A minibinder against a pentapeptide repeat protein

The starting design is a 70-residue minibinder, modelled with its first strand lying alongside a strand of its target, a pentapeptide repeat-containing protein from Solirubrobacterales. Every structure and binding outcome here comes from computation, not measurement.

Target sequence: MAVPARPATPVAPEDDAPVVTDRYAGQRFLGVSLVDTVLRDCDLANVDARRAHVTRLEVHRCRGTGAMLMGTRLRDVVVRDCRVDLATFAQVTMERVVFEDCVLRDSSFAGARLHSVAFVDCDLGSADFEGASCSRVELRGCRLEGVRGIEGLRGARLPWGDLLEHAPVLAAALGLGIIDEEQP

Starting binder sequence: EKKKFKMARAPAVDEDGNEFFAPIAVARDADGNVTSILYDGEEVELVKNDDGTYSFKVDTPDESFEAVLR

Predicted complex (target, then binder):
């Protein structure tokens, strides 16, 4: 029996990649190709990174509330310990991306193409996956209350315990009712 | 063929003399020479100084400053 392939580890930025701590809030990176950078303790709120091309980026302890990444291509990206709520990853292409210890509440992944992506200990409450596609995607230790478009997570894998914890949410997404306390 | 940018910061001084760091994106060629600097989505005009650093100015309705990047 073949074991399903697991997400691959993102390639790290070059050894001399700049490590930046600064305020980028509201700045525009529309269509920009960004490479080999480490962002630490940055304010990235409401940045416009639509249709950008990002390669080998690490983002640590940043605030990305409302960040716009529609149509962006992400390759080899680590996002750790960040608040990225209300962000849009609509129609994003991801390859070898890890989100760890992130708040992604109310963010949209509508139409996103997720290949080799791990969400570890993330809050995905009320996130939207409508029309998304997943290949080699894992969600471990994530909160999924209110997630929409659950069919877009087809092909993603969760630990057994996480699956049991979110069974009511998954059932609701499929339109299944729960018989509770009543003995038919 | 798009230029490839790395995020960076440049020491800057506004018109009141206040010092800060301007958050920028920098593109360099294979020899390490700066070919473009973006500030808030706009490419700035660069002046290469005799010491090998680059100077630029930003003058918009909302802000005005000069900056130097090594």
């Amino acid at each position: 029996m073949a074991v399903p392939a697991r997400p691959a580890t993102p390639v790290a930025p070059e050894d001399d990649a700049p490590v930046v701590t600064d305020r980028y809030a509201g700045q525009r990176f529309l269509g920009v190709s960004l490479v080999d950078t480490v962002l630490r303790d940055c304010d990235l709120a409401n940045v416009d990174a639509r249709r950008a091309h990002v390669t080998r980026l690490e983002v640590h302890r940043c605030r990305g509330t409302g960040a716009m990444l529609m149509g962006t291509r992400l390759r080899d990206v680590v996002v750790r310990d960040c608040r990225v709520d209300l962000a849009t990853f609509a129609q994003v292409t991801m390859e070898r991306v890890v989100f760890e210890d992130c708040v992604l509440r109310d963010s949209s992944f509508a139409g996103a193409r997720l290949h080799s992506v791990a969400f570890v200990d993330c809050d995905l409450g009320s996130a939207d996956f409508e029309g998304a596609s997943c290949s080699r995607v894992e969600l471990r230790g994530c909160r999924l209350e209110g997630v929409r478009g659950i069919e877009g997570l087809r092909g993603a894998r969760l630990p057994w315990g996480d699956l049991l914890e979110h069974a009511p949410v998954l059932a609701a997404a499929l339109g299944l009712g729960i018989i509770d306390e009543e003995q038919p | 063929e798009k230029k490839k940018f790395k995020m960076a910061r440049a020491p800057a001084v506004d018109e009141d003399g206040n010092e800060f760091f301007a958050p920028i994106a920098v593109a360099r060629d294979a020899d390490g020479n700066v070919t473009s600097i973006l500030y808030d989505g706009e490419e700035v005009e660069l002046v290469k100084n005799d010491d090998g650093t680059y100077s630029f100015k930003v003058d918009t309705p909302d802000e005005s400053f000069e900056a130097v990047l090594r």

The binder's Phe5 pairs its backbone with the target's Ser33 and Val35, while its Met7 rests among the target's Tyr24, Phe29, Leu34, Thr37 and Leu39. A binder loop, Asp40 to Glu42, holds the target's Arg28. Each mutant is compared with the working design, the best so far. Substitutions are always in the binder, and the residues they contact belong to the target.

The first mutant is Asp40Gln. The loop aspartate forms a salt bridge and hydrogen bonds with Arg28. The prediction classes this substitution as strongly affinity-reducing. No reliable bound arrangement emerges, perhaps because glutamine is both uncharged and longer than aspartate.

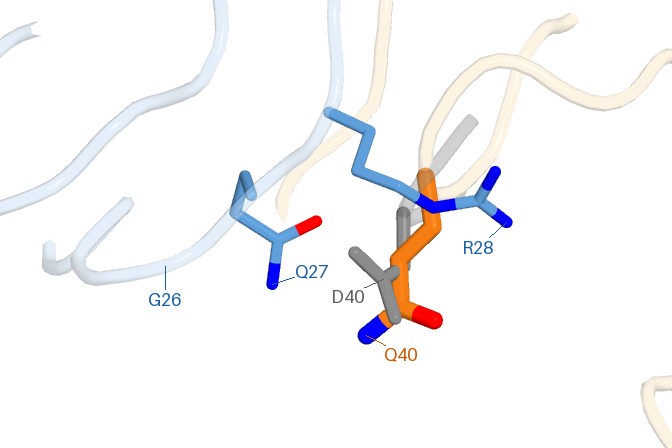
Asp40Gln near Gly26, Gln27 and Arg28, with the old side chain gray, the new one orange and target residues blue. The close-ups each come from a single predicted structure, whose polar contacts are dashed; a bond that most other predictions lack is treated as absent in the text.

Phe5Thr replaces the first-strand ring that lies against Val32. This mutant is expected to bind far less avidly than the working design. Its placement is uncertain. Threonine suits strands, so the likelier problem is lost hydrophobic bulk.

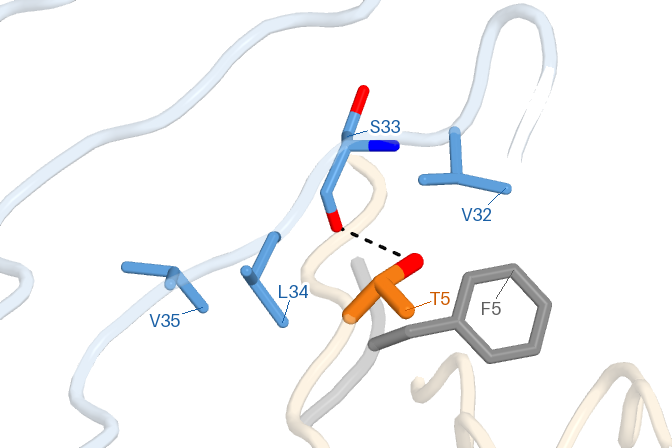
Phe5Thr beside target residues Val32 to Val35.

Leu38Thr alters the third-strand residue that also touches Val32. It severely impairs predicted binding, and the model cannot position the binder with confidence. A smaller, more polar side chain probably covers the valine poorly.

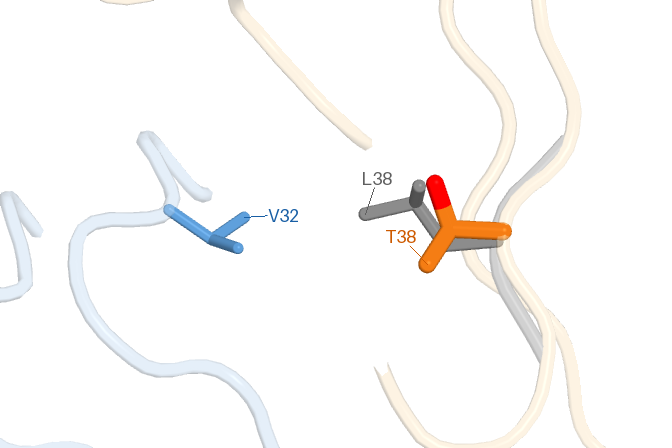
Leu38Thr near Val32, laid onto the working design's pose.

Lys4His and Ile24Val come together. The loop lysine touches Val35, and the second-strand isoleucine hydrogen-bonds through its backbone to Tyr24. With both in place, the binder is predicted to hold the target more loosely. Both contacts persist and His4 adds a hydrogen bond to Ser33, so the contacts do not explain the decline.

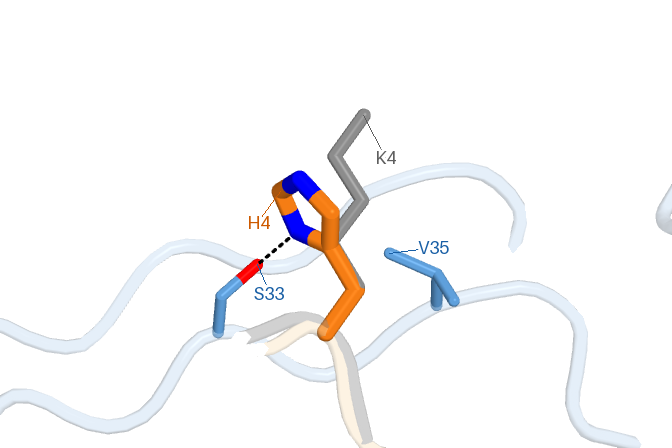
Lys4His beside Ser33 and Val35.

Asp40Asn with Glu42Ala changes both loop residues that form salt bridges with Arg28. The modelled interaction is undermined. Asn40 still touches Arg28 and hydrogen-bonds to its backbone and to Gln27, but Ala42 makes no lasting contact. Lost charge is the likely cost, while asparagine's resemblance to aspartate may preserve the loop's fit.

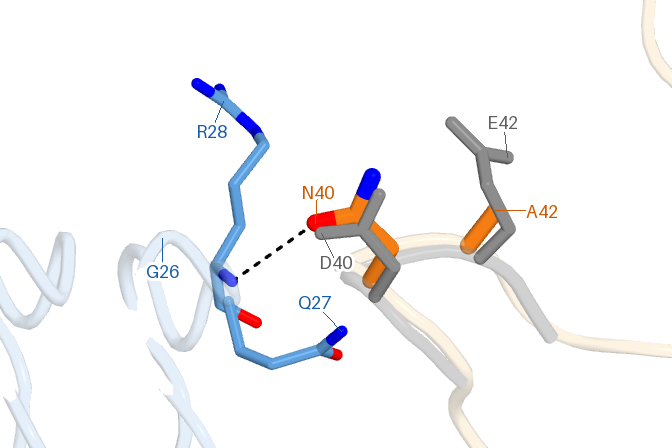
Asp40Asn and Glu42Ala near Gly26, Gln27 and Arg28.

The next mutant combines Lys6Glu and Asp40Glu. Lys6, in the first strand, pairs with Glu14 and touches Pro18 and Val35; Asp40 holds Arg28. The computed verdict is strongly affinity-reducing, with no dependable docking. Glu6 may repel Glu14 and Glu40 may be too long, but their effects cannot be separated.

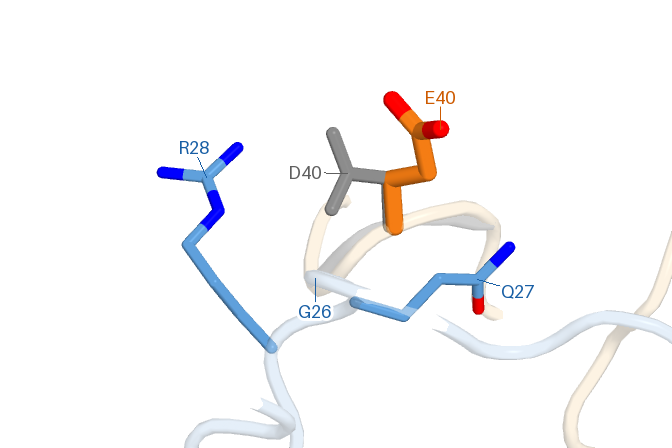
Asp40Glu near Gly26, Gln27 and Arg28, laid onto the working design's pose.

Ala22Gly removes a second-strand methyl group from a residue that only grazes Asp22. The mutant is predicted to bind much less avidly, and its position is unresolved. So faint a contact cannot explain this; glycine may instead loosen the strand.

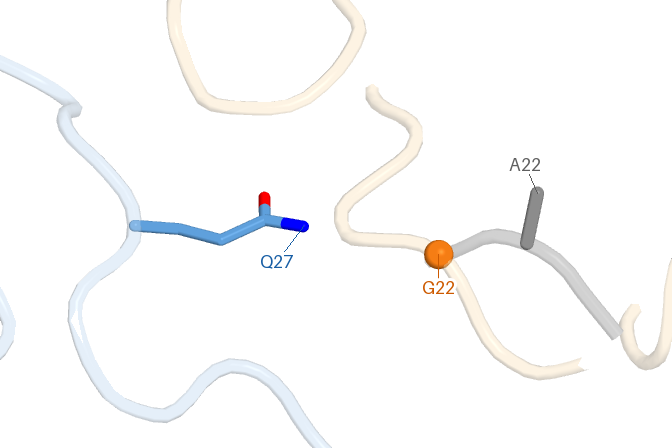
Ala22Gly near Gln27, laid onto the working design's pose.

Arg9Lys is paired with Leu38Phe. The first-strand arginine touches Asp22 and hydrogen-bonds to the backbone of Thr21, while the leucine meets Val32. Together the substitutions impair predicted binding. No trustworthy complex is found, so although charge and hydrophobicity are conserved, either change of shape could be responsible.

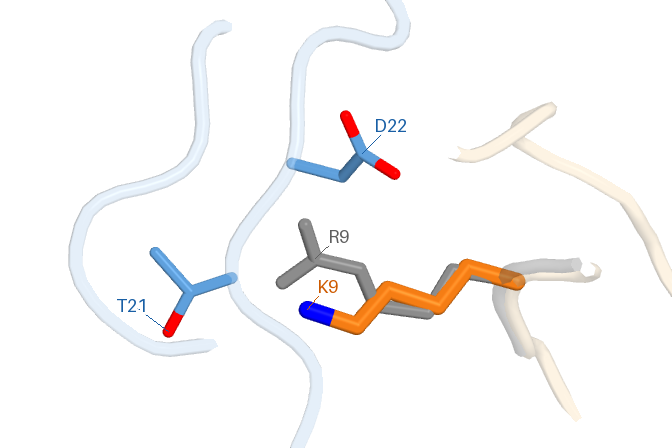
Arg9Lys beside Thr21 and Asp22.

Pro23Gln replaces a second-strand proline that nestles against Asp22, Arg23 and Tyr24. The resulting binder is expected to attach far more loosely. It has no well-defined placement, suggesting that a flexible polar chain cannot stand in for the compact ring.

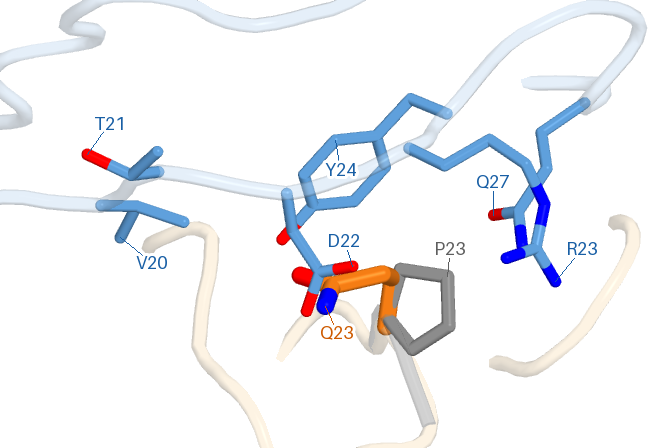
Pro23Gln near target residues Val20 to Tyr24 and Gln27, laid onto the working design's pose.

Pro23Asn with Asp40Pro alters both that ring and the aspartate at Arg28. The predicted interaction is badly undermined, leaving the binding geometry in doubt. Losing the ring could suffice, but proline at position 40 also removes a charge and a backbone hydrogen-bond donor.

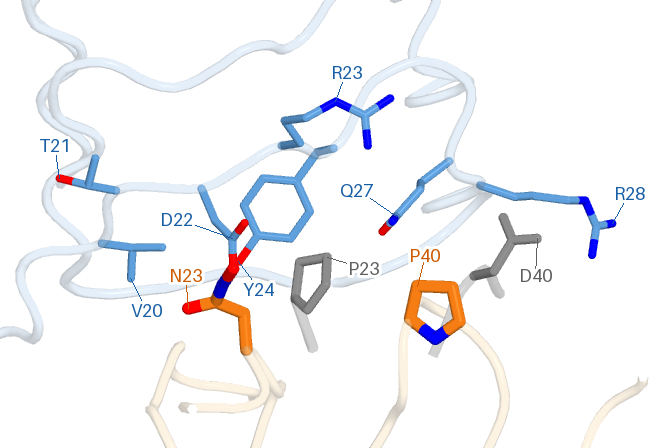
Pro23Asn and Asp40Pro near target residues Val20 to Tyr24, Gln27 and Arg28.

Phe5Trp with Asp40Glu enlarges the side chains that meet Val32 and Arg28. This mutant is classed as strongly affinity-reducing in the prediction, and it does not settle convincingly on the target. Both sites may be sensitive to size, though neither substitution is tested alone.

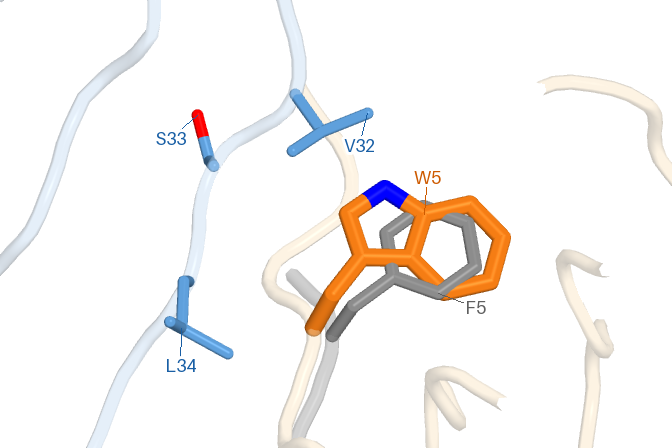
Phe5Trp beside Val32, Ser33 and Leu34.

Pro23Ile puts a branched hydrocarbon where the ring meets Asp22, Arg23 and Tyr24. The binder is expected to bind far less avidly, with no clear docking. Since polar and nonpolar replacements both fare poorly, proline's shape or backbone constraint is probably what counts.

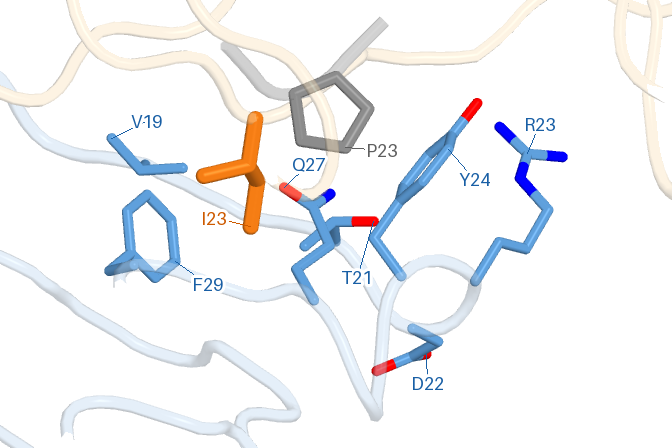
Pro23Ile near target residues Thr21 to Tyr24, Gln27 and Phe29.

Asp40Leu swaps the carboxylate facing Arg28 for a nonpolar group of similar shape. It greatly impairs computed binding, and the arrangement of the complex is uncertain. Leucine offers neither charge nor side-chain hydrogen bonds, which this site appears to need.

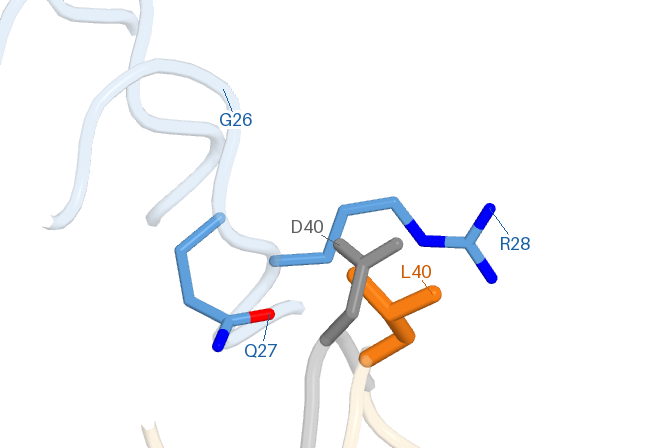
Asp40Leu near Gly26, Gln27 and Arg28.

Ala8Gly trims a first-strand residue whose backbone hydrogen-bonds to Tyr24. With this substitution the binder is predicted to bind more tightly, and the mutant becomes the working design. Gly8 keeps the bond, while Ile24 loses its own to Tyr24. The contacts do not account for the gain, though removing the methyl group may let the strand sit more comfortably.

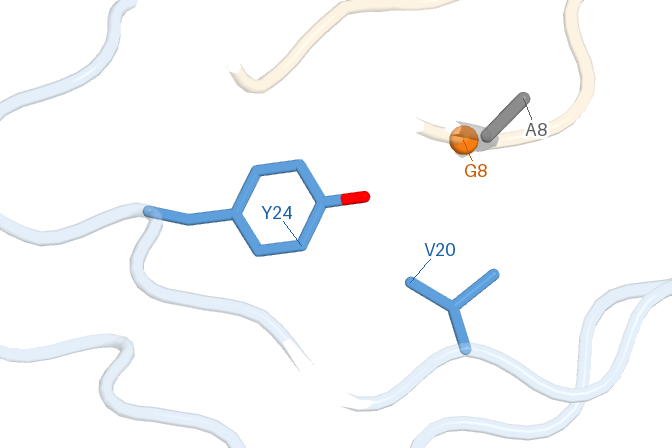
Ala8Gly beside Val20 and Tyr24.

Lys3Leu and Ile24Val are made on this Gly8 background. The loop lysine only brushes Ser33, and the isoleucine now scarcely reaches Tyr24. The modelled interaction is essentially undisturbed, and neither substitution is kept. The new residues are equally peripheral, which probably explains the indifference.

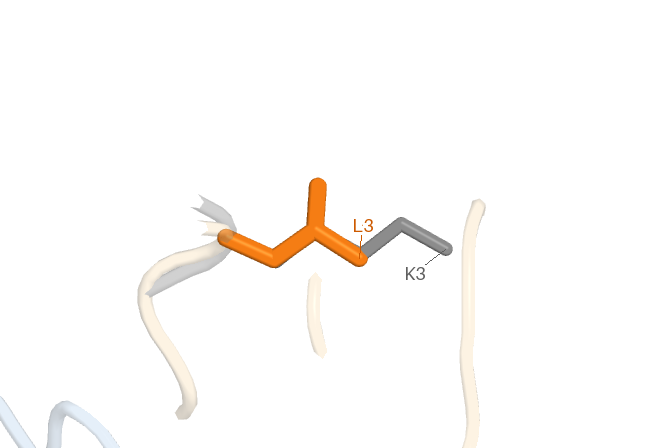
Lys3Leu, with no target residue close enough to be drawn.

Arg9Ser is combined with Ile24Val. Arg9 touches Asp22 and bonds to the backbone of Thr21, while Ile24 hardly meets Tyr24. The prediction is strongly affinity-enhancing, and both substitutions enter the working design. Ser9 gives up Thr21 but hydrogen-bonds to Asp22 while still resting against it, and Pro23 regains contact with Asp22. Val24 remains marginal. A short hydroxyl side chain plausibly fits here better than a long basic one, but serine is never tested without the valine.

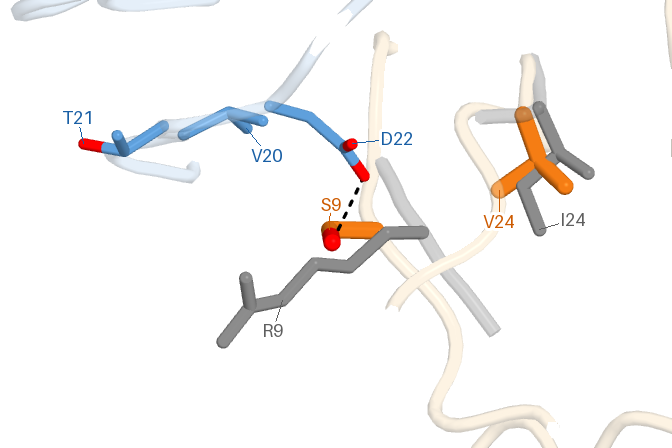
Arg9Ser and Ile24Val near Val20, Thr21 and Asp22.

Phe5Glu with Glu42Leu changes the ring against Val32 and a salt-bridge partner of Arg28. This mutant is predicted to bind far less avidly than the working design and cannot be placed reliably. Charge at a hydrophobic site and a missing salt bridge could each contribute.

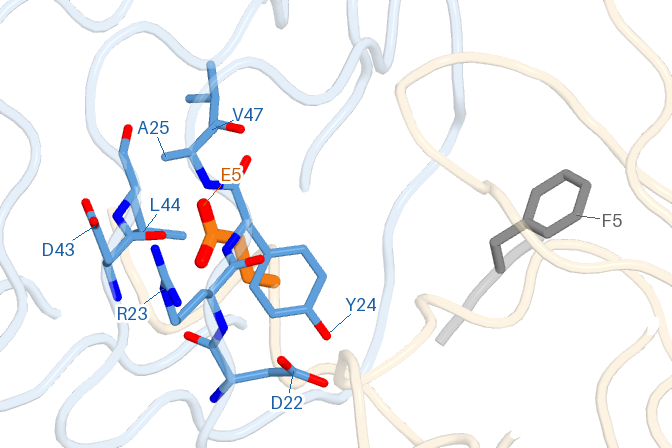
Phe5Glu laid onto the working design's pose, with target residues including Asp22, Arg23, Tyr24 and Ala25.

Lys6Arg retains the positive charge on the residue that meets Glu14, Pro18 and Val35. It leaves predicted binding about the same and is not adopted. Arg6 keeps those contacts, adds salt bridges to Asp16 and Asp36, and hydrogen-bonds to the backbone of Asp16. These extra pairings may merely replace interactions with water.

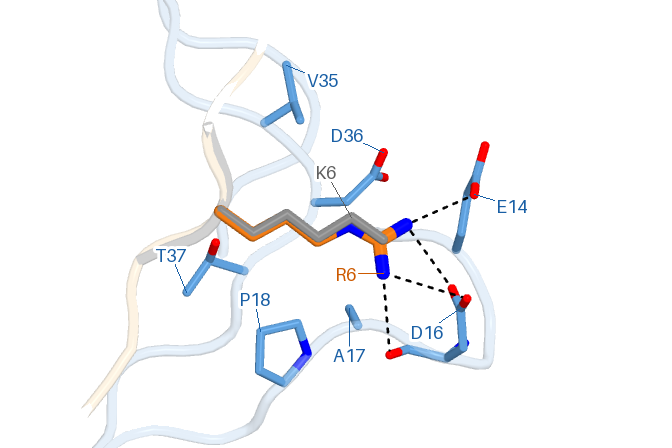
Lys6Arg among Glu14, Asp16, Pro18, Val35 and Asp36.

The best design overall carries Ala8Gly, Arg9Ser and Ile24Val. It has a confidently modelled interface and is predicted to bind far better than the starting design.

Final binder sequence: EKKKFKMGSAPAVDEDGNEFFAPVAVARDADGNVTSILYDGEEVELVKNDDGTYSFKVDTPDESFEAVLR

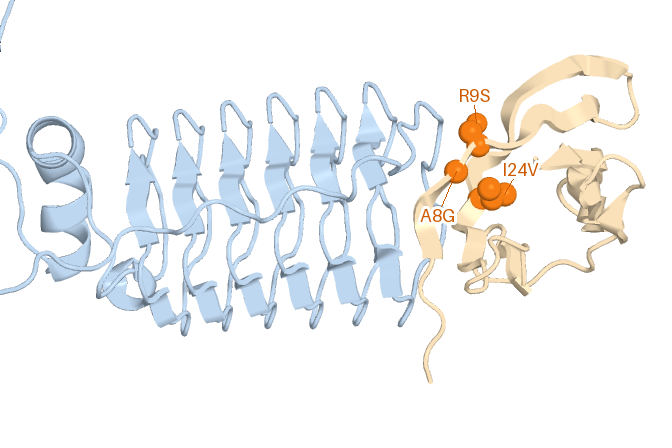
The final complex, with the target pale blue, the binder pale orange and side chains that differ from the start as orange spheres.

For this target, the predictions favor a binder strand that pairs with Ser33 and Val35, with phenylalanine at position 5 and leucine at 38 covering the target's Val32. The binder's Met7 occupies the largely hydrophobic patch around Tyr24 and Phe29, although no mutant tests it. Position 6 accepts lysine or arginine opposite the target's Glu14. Near the target's Asp22 and Tyr24, the favored binder residues are compact: glycine at 8, serine at 9 (tested together with valine at 24) and proline at 23. The target's Arg28 is best met by aspartate at 40, supported by the Gly41 backbone and glutamate at 42.

The predictions argue against threonine at 5 or 38, glycine at 22, replacing Pro23, and lengthening or neutralizing Asp40. Additional contacts alone, as with His4 or Arg6, are no assurance of tighter predicted binding.